A glutamate near the target's N-terminus stands out in this site, ringed by aromatic side chains of the binder and paired with an arginine. The target is the small subunit of exodeoxyribonuclease 7 from Alphaproteobacteria, and the binder is a 112-residue nanobody.

Target sequence: MSDQTEMEKEISQMSFEQALEALEEIVDSLESGNVALEQSIQIYQRGNLLRLHCEAKLKDAQSKIEKITGEGDGGAGDGGAGDGENPGTEPLDIG

Starting nanobody: EVQLVESGGGLVQAGGSLRLSCVASGIISEYLPLAWYRQPPGNERDWVATIQGKVTNYADSVKGRFTVSRDNAKNTLYLQMNSLEPEDTATYYCWDYANDIWGQGTLVTVSS

Predicted structure:
């Protein structure tokens, strides 16, 4: 069996910022073009686990925001657009 | 055929320091993770620290006390362990995800 369980022990302890930094490093390595095909598959596998972890952390943060802004109806909340993006969460797009 | 050999374990008093080494006998990836895990007596193996490229991450129980690093010229992964506590007593293993290979482990015993 692959050691995906051991990698999950690692990733589960990462903060959002730690997992995002690890994911960004993976993207940089793939963009360099220096990665063999076999390594690319393993990098993709790790990247997917990191991405899922980041998504889980974002859901947790959204739940906290909903509690602060009124969890019964979301009336005053800023998440009502239905796109899943908050305007204040786009600082990484400085391309 | 990559092999990993850990060394540097031993008996140390609480508050002391040790530096573990993990020497690889083959080519290891700079892009995929190299990690330290530990198995306390009678317990499951737990994650300690990972280096992936330039990114390092640590389990909460060791943050601020342990530092992982690598020396690509020597093909060696290091774990600097400071402010050791009896809870750190375990067999320490290095893991190369790319090759799915573990070392045989090095025992660290921290006495109070």
């Amino acid at each position: 069996m692959s050691d995906q369980t051991e990698m999950e022990k690692e990733i589960s302890q990462m903060s959002f910022e730690q997992a995002l930094e690890a994911l960004e490093e993976i993207v940089d390595s793939l963009e360099s073009g220096n990665v063999a095909l076999e390594q690319s598959i393993q990098i993709y596998q790790r990247g997917n686990l990191l991405r899922l972890h980041c998504e889980a952390k974002l859901k947790d943060a959204q739940s906290k925001i909903e509690k602060i802004t009124g969890e019964g109806d979301g009336g005053a909340g800023d998440g009502g657009a239905g796109d899943g993006e908050n305007p204040g969460t786009e600082p990484l797009d400085i391309g | 055929e990559v092999q990993l050999v850990e060394s540097g374990g031993g008996l140390v008093q609480a508050g002391g320091s040790l530096r573990l080494s993990c020497v690889a006998s083959g080519i290891i990836s700079e892009y995929l993770p190299l990690a330290w895990y530990r198995q306390p007596p009678g317990n499951e193996r737990d994650w300690v620290a990972t280096i992936q490229g330039k990114v390092t991450n640590y389990a909460d129980s060791v943050k601020g006390r342990f530092t992982v690093s690598r020396d690509n010229a020597k093909n060696t992964l290091y774990l600097q362990m400071n402010s050791l506590e009896p809870e750190d007593t375990a067999t320490y293993y290095c893991w190369d995800y790319a090759n799915d290979i573990w070392g045989q482990g090095t025992l660290v015993t921290v006495s109070s």

That glutamate is E6, with each chain numbered sequentially rather than by an antibody scheme. The site is mostly helical, with further acidic residues at D3, E10 and E25 and glutamines at Q39, Q42 and Q45. All structures and outcomes here are computed from models of the interface, not measured. Each mutant is built on and compared with the baseline, the best design so far.

## Mutant 1: positions 50 and 100

The binder swaps T50->H and D100->Y are predicted to be severely damaging. In the baseline, T50 of CDR2 hydrogen-bonds to target E10, while D100 of CDR3 only grazes the target's N-terminus. The mutant cannot be placed reliably on the target, so its contacts offer no explanation.

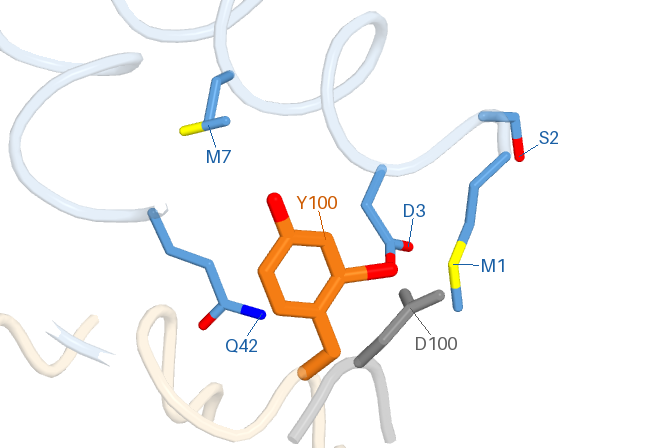
D100->Y near target M1, S2 and D3, with the old side chain gray, the new one orange and target residues blue. These views use one predicted model apiece and draw its polar contacts as dashes; the description keeps to bonds found in a majority of the models.

## Mutant 2: positions 32 and 53

With L32->I in CDR1 and G53->R in CDR2, predicted affinity is higher. Arginine forms a salt bridge with target E25, which glycine could hardly reach. I32 keeps leucine's contact with target Q39 but leaves Q42 and I43. The charge pair is a plausible source of the gain, though neither swap is tested alone. Both enter the baseline.

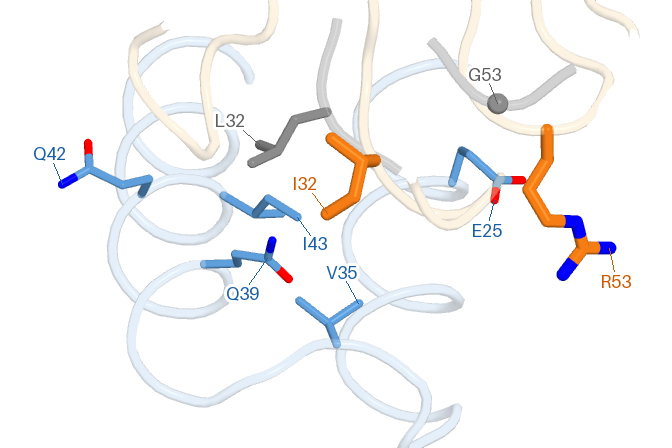
L32->I and G53->R with target E25, Q39, Q42 and I43.

## Mutant 3: positions 31 and 53

Combining Y31->N with R53->G lowers predicted affinity. Asparagine preserves the backbone hydrogen bond to target S29 but lacks the ring that rests against S32 and N34. Returning to glycine also removes the salt bridge to target E25, and either loss could matter.

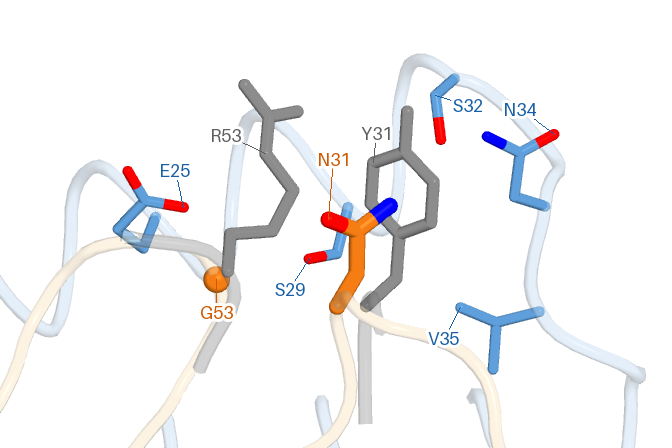
Y31->N and R53->G with target E25, S29, S32 and N34.

## Mutant 4: position 57

On its own, N57->F in CDR2 is predicted to be damaging. Asparagine touches target M14, and the ring extends this to Q18 and A22. Elsewhere, however, binder R45 loses its salt bridge to target E6. Extra local contact may come at the expense of the wider fit.

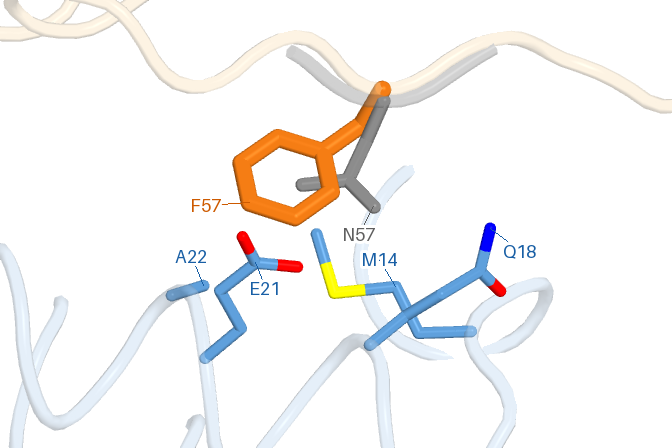
N57->F beside target M14, Q18 and A22.

## Mutant 5: position 29

Predicted affinity drops with the binder swap S29->K. Both side chains merely brush target N34, but binder Y31 rearranges, trading its contact with target S32 and its backbone bond to S29 for new interactions with N34, Q39 and I43. Binder R45 again loses its bridge to target E6, so the cost appears indirect.

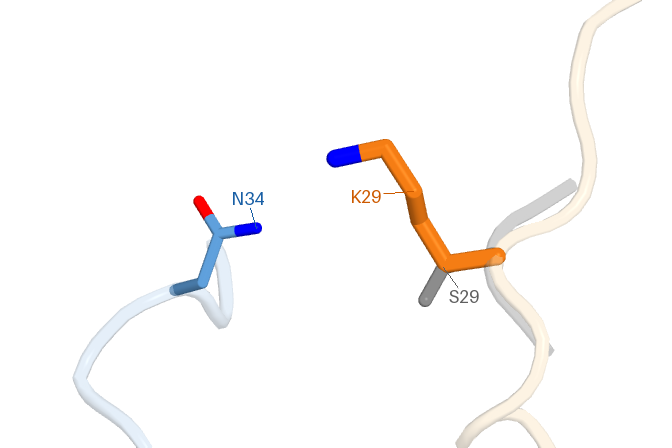
Binder S29->K near target N34.

## Mutant 6: positions 31 and 57

Y31->L together with N57->Y is predicted to be damaging. Leucine keeps the backbone bond to target S29 but leans on V35 in place of S29, S32 and N34. Y57 adds contact with target Q18 and A22, including a hydrogen bond to the A22 backbone. Once more, a ring at 57 touches more of the target without yielding a better design.

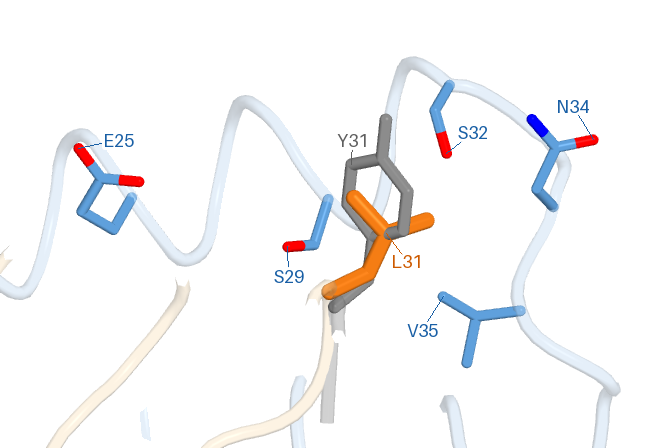
Y31->L among target S29, S32, N34 and V35.

## Mutant 7: positions 29 and 52

The binder pair S29->A and Q52->L gives lower predicted affinity. Alanine loses a faint contact with target N34. Leucine lies against target E25, I26 and S29, but cannot make glutamine's hydrogen bond to that serine. This suggests that position 52 benefits from a polar group.

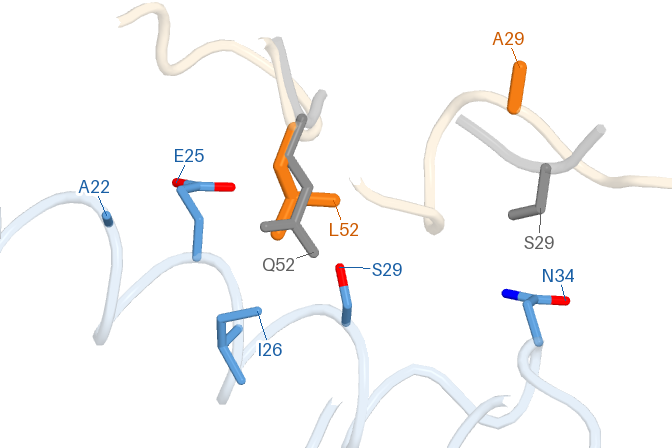
Binder Q52->L and S29->A with target E25, I26, S29 and N34.

## Mutant 8: positions 31 and 33

Making Y31->Q and P33->L in CDR1 is predicted to be damaging. Glutamine touches only target S29, without the backbone bond. Leucine retains proline's contact with target R46 but not I43, and the intervening binder I32 leaves target Q39. The whole loop seems to sit less snugly.

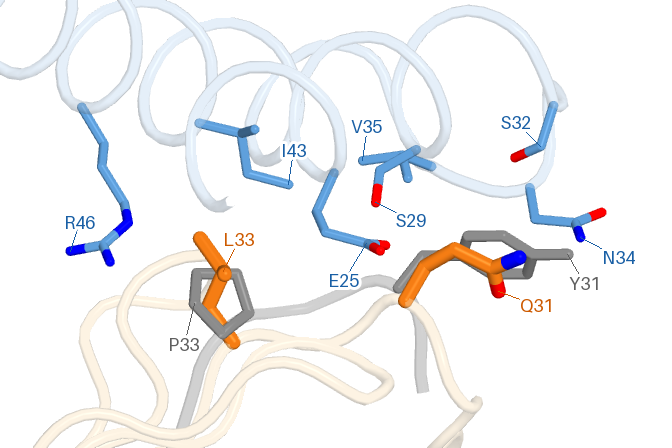
Y31->Q and P33->L with target S29, S32, N34, I43 and R46.

## Mutant 9: positions 29 and 31

When the binder takes S29->E and Y31->L, predicted affinity is lower. The glutamate finds no lasting partner. Leucine holds on to target S29, backbone bond included, but gives up S32 and N34. Tyrosine's broad ring probably covers this helix end and loop better.

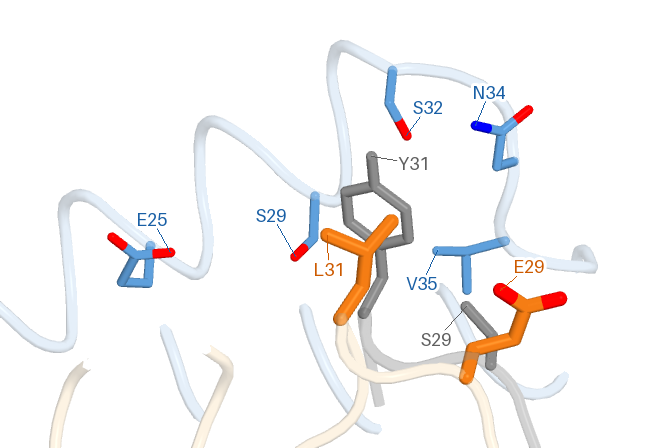
Binder Y31->L and S29->E near target S29, S32 and N34.

## Mutant 10: positions 31 and 97

Y31->R with Y97->D makes predicted affinity much lower. Both form new salt bridges, R31 with target D28 and D97 with target R46. Yet R31 loses target N34, D97 loses Q42, and neighbouring binder A98 parts from target I43. Charged groups are costly to take out of water, and these pairs may not repay the loss of the aromatic rings.

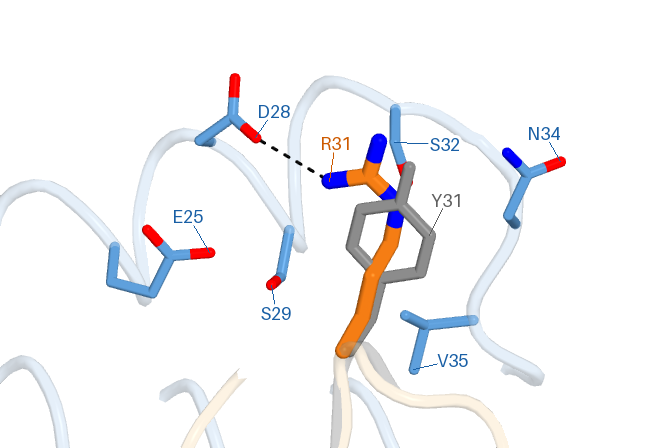
Y31->R with target D28, S29, S32, N34 and V35.

## Mutant 11: positions 99 and 100

In CDR3, N99->S and D100->R are predicted to be advantageous. The old aspartate sits close to target D3, where like charges repel. Arginine makes a salt bridge there instead and hydrogen-bonds to target Q45 and to both the side chain and backbone of Q42. These gains apparently outweigh losing the bond from binder N99 to target Q39. Both swaps are carried forward.

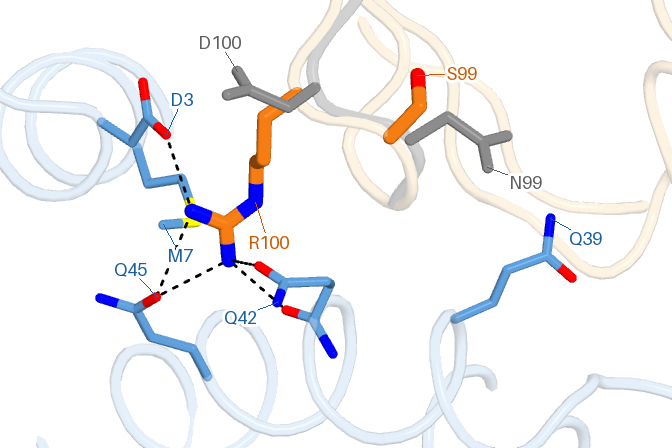
D100->R and N99->S with target D3, Q39, Q42 and Q45.

## Mutant 12: positions 29 and 100

The binder swaps S29->N and R100->Q are predicted to be tolerated, with little net change. Glutamine gives up the salt bridge but still hydrogen-bonds to target D3 and Q42, while N29 gains a bond to the backbone of target N34. Either a neutral polar residue suffices at 100, or gains elsewhere compensate. The baseline stays as it is.

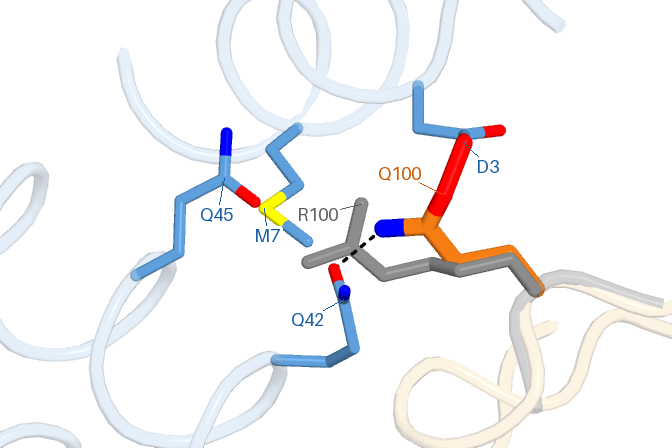
R100->Q beside target D3, Q42 and Q45.

## Mutant 13: position 100

R100->Y alone lowers predicted affinity. Tyrosine still lies against target D3 and Q42 and bonds to Q45, but the salt bridge to D3 and the hydrogen bonds to Q42 disappear. This single swap suggests that those polar interactions matter beyond simply filling the space.

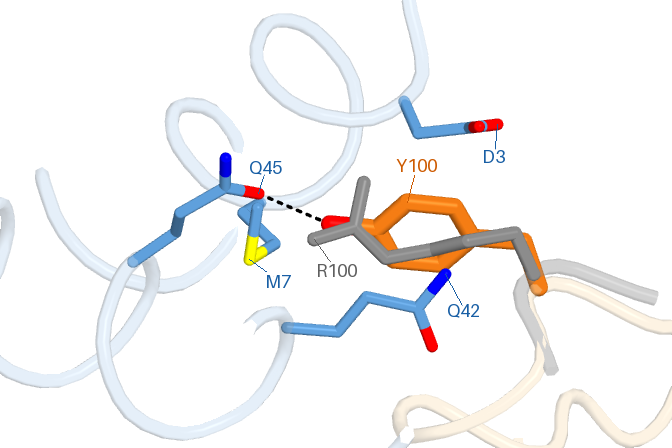
R100->Y beside target D3, Q42 and Q45.

## Mutant 14: position 95

W95->A in CDR3 is predicted to be highly damaging. Tryptophan spreads across target D3, E6 and M7, whereas alanine makes no sustained contact. The binder's framework also loosens, with W47 leaving target K9 and D60 losing its backbone bond to target Q13. The large ring appears to anchor this end of the interface.

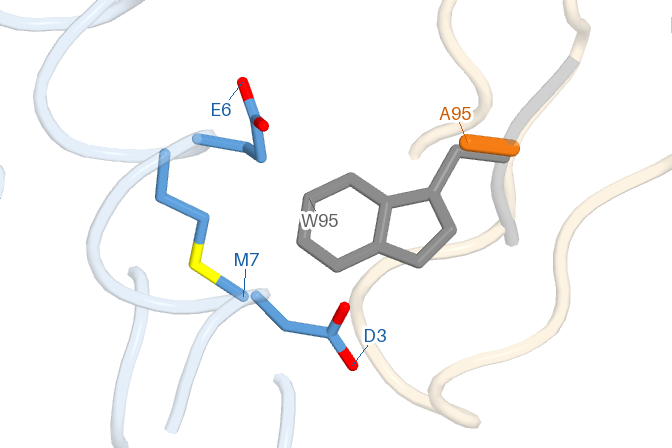
W95->A facing target D3, E6 and M7.

## Mutant 15: positions 50 and 95

Predicted affinity falls sharply with T50->N and W95->R. Asparagine keeps threonine's hydrogen bond to target E10, though not its close fit. Arginine might seem suited to the acidic surroundings, yet it only skims target E6 and M7 and forms no salt bridge. Together with the alanine result, this points to a need for a broad, flat surface at 95.

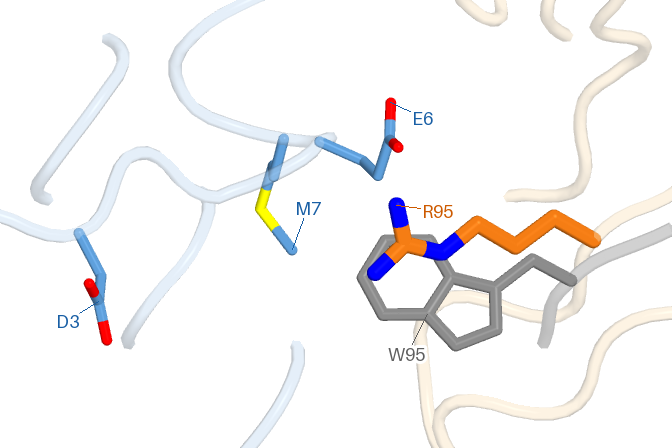
W95->R facing target D3, E6 and M7.

## Mutant 16: position 52

The single swap Q52->H is predicted to be advantageous. Histidine retains glutamine's contact with target E25 and its hydrogen bond to S29, and it also reaches I26. Leucine in mutant 7 reaches I26 but forfeits the bond, so the polar ring probably helps by doing both jobs. H52 joins the baseline.

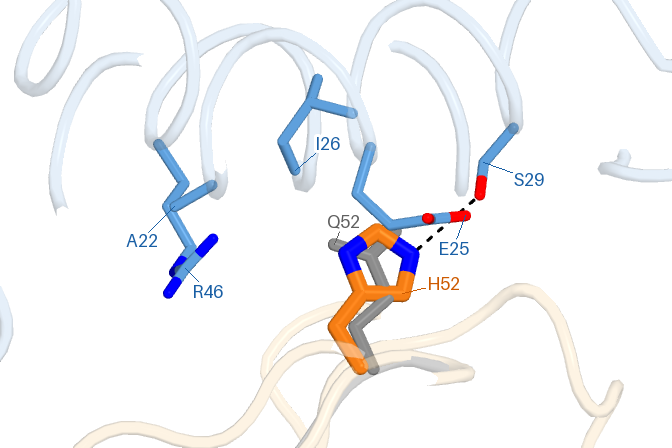
Q52->H with target E25, I26 and S29.

## Mutant 17: positions 33 and 57

Together, P33->R and N57->E are predicted to be severely damaging. In the baseline, P33 rests on target I43 and N57 on target M14. Placing charges against these nonpolar side chains could be unfavorable, but the mutant has no dependable modelled arrangement in which to check that idea.

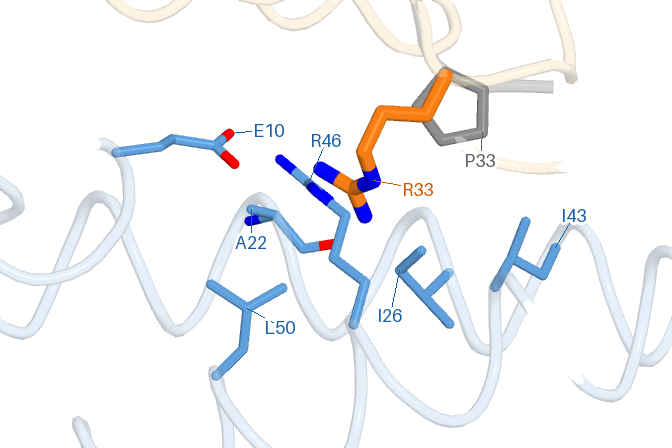
P33->R, laid onto the baseline's pose, near target I26, I43 and R46.

## Mutant 18: positions 97 and 98

With Y97->R and A98->G, predicted affinity is lower. Tyrosine contacts target M7, E10 and R46 and hydrogen-bonds to E10, while arginine keeps only M7. Glycine largely loses alanine's contact with target Q39. Binder R100 also sheds its hydrogen bonds to target Q42 and Q45, suggesting that its neighbours help position it.

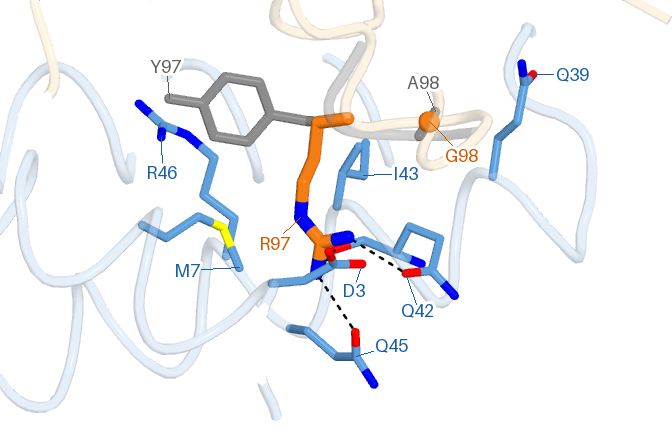
Y97->R and A98->G with target M7, Q39, Q42 and R46.

## Mutant 19: positions 57 and 100

N57->T combined with R100->P is predicted to be damaging. Threonine has only a tenuous hold on target M14, where asparagine sits closely. Proline still touches target D3, but with no charge or hydrogen-bond donor it loses arginine's polar links to D3, Q42 and Q45. Either swap may contribute.

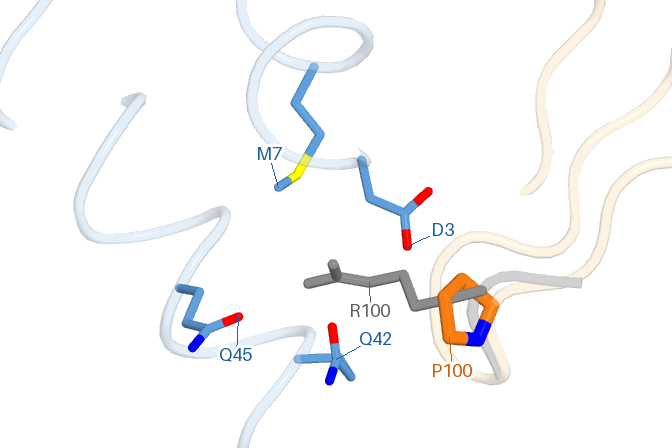
R100->P beside target D3, Q42 and Q45.

## The resulting design

The best design is mutant 16, which carries L32->I, Q52->H, G53->R, N99->S and D100->R. Its predicted affinity is much higher than that of the starting nanobody, and its interface is modelled with confidence.

Final sequence: EVQLVESGGGLVQAGGSLRLSCVASGIISEYIPLAWYRQPPGNERDWVATIHRKVTNYADSVKGRFTVSRDNAKNTLYLQMNSLEPEDTATYYCWDYASRIWGQGTLVTVSS

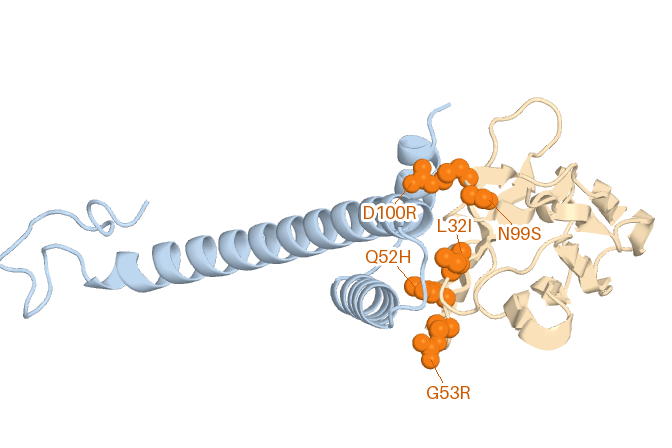
The final complex, with the target pale blue, the binder pale orange and side chains that differ from the start as orange spheres.

The predictions favor aromatic surface on the target's N-terminal helix. Binder W95 over target D3, E6 and M7 is the clearest case, with Y97 alongside on M7 and E10. The binder's framework surrounds target E6 with Y37, W102 and the salt-bridging R45, although no swap tests these. At binder position 31 the predictions favor tyrosine, covering target S29, S32 and N34, with the caveat that every replacement comes with a second swap.

Around these rings, the favored side chains combine close contact with polar bonds. Binder H52 touches target I26 while bonding to S29, R53 pairs with target E25, and R100 links target D3, Q42 and Q45. Glutamine may also serve at 100, at least alongside binder N29. The compact binder residues P33, T50, N57 and A98 are best retained on this evidence.

The predictions argue against giving up the aromatic residues, even for new salt bridges, and against a bulky ring at 57, lysine at binder position 29 or a negative charge beside target D3. An added contact is worth judging by what the rest of the interface loses to make room for it.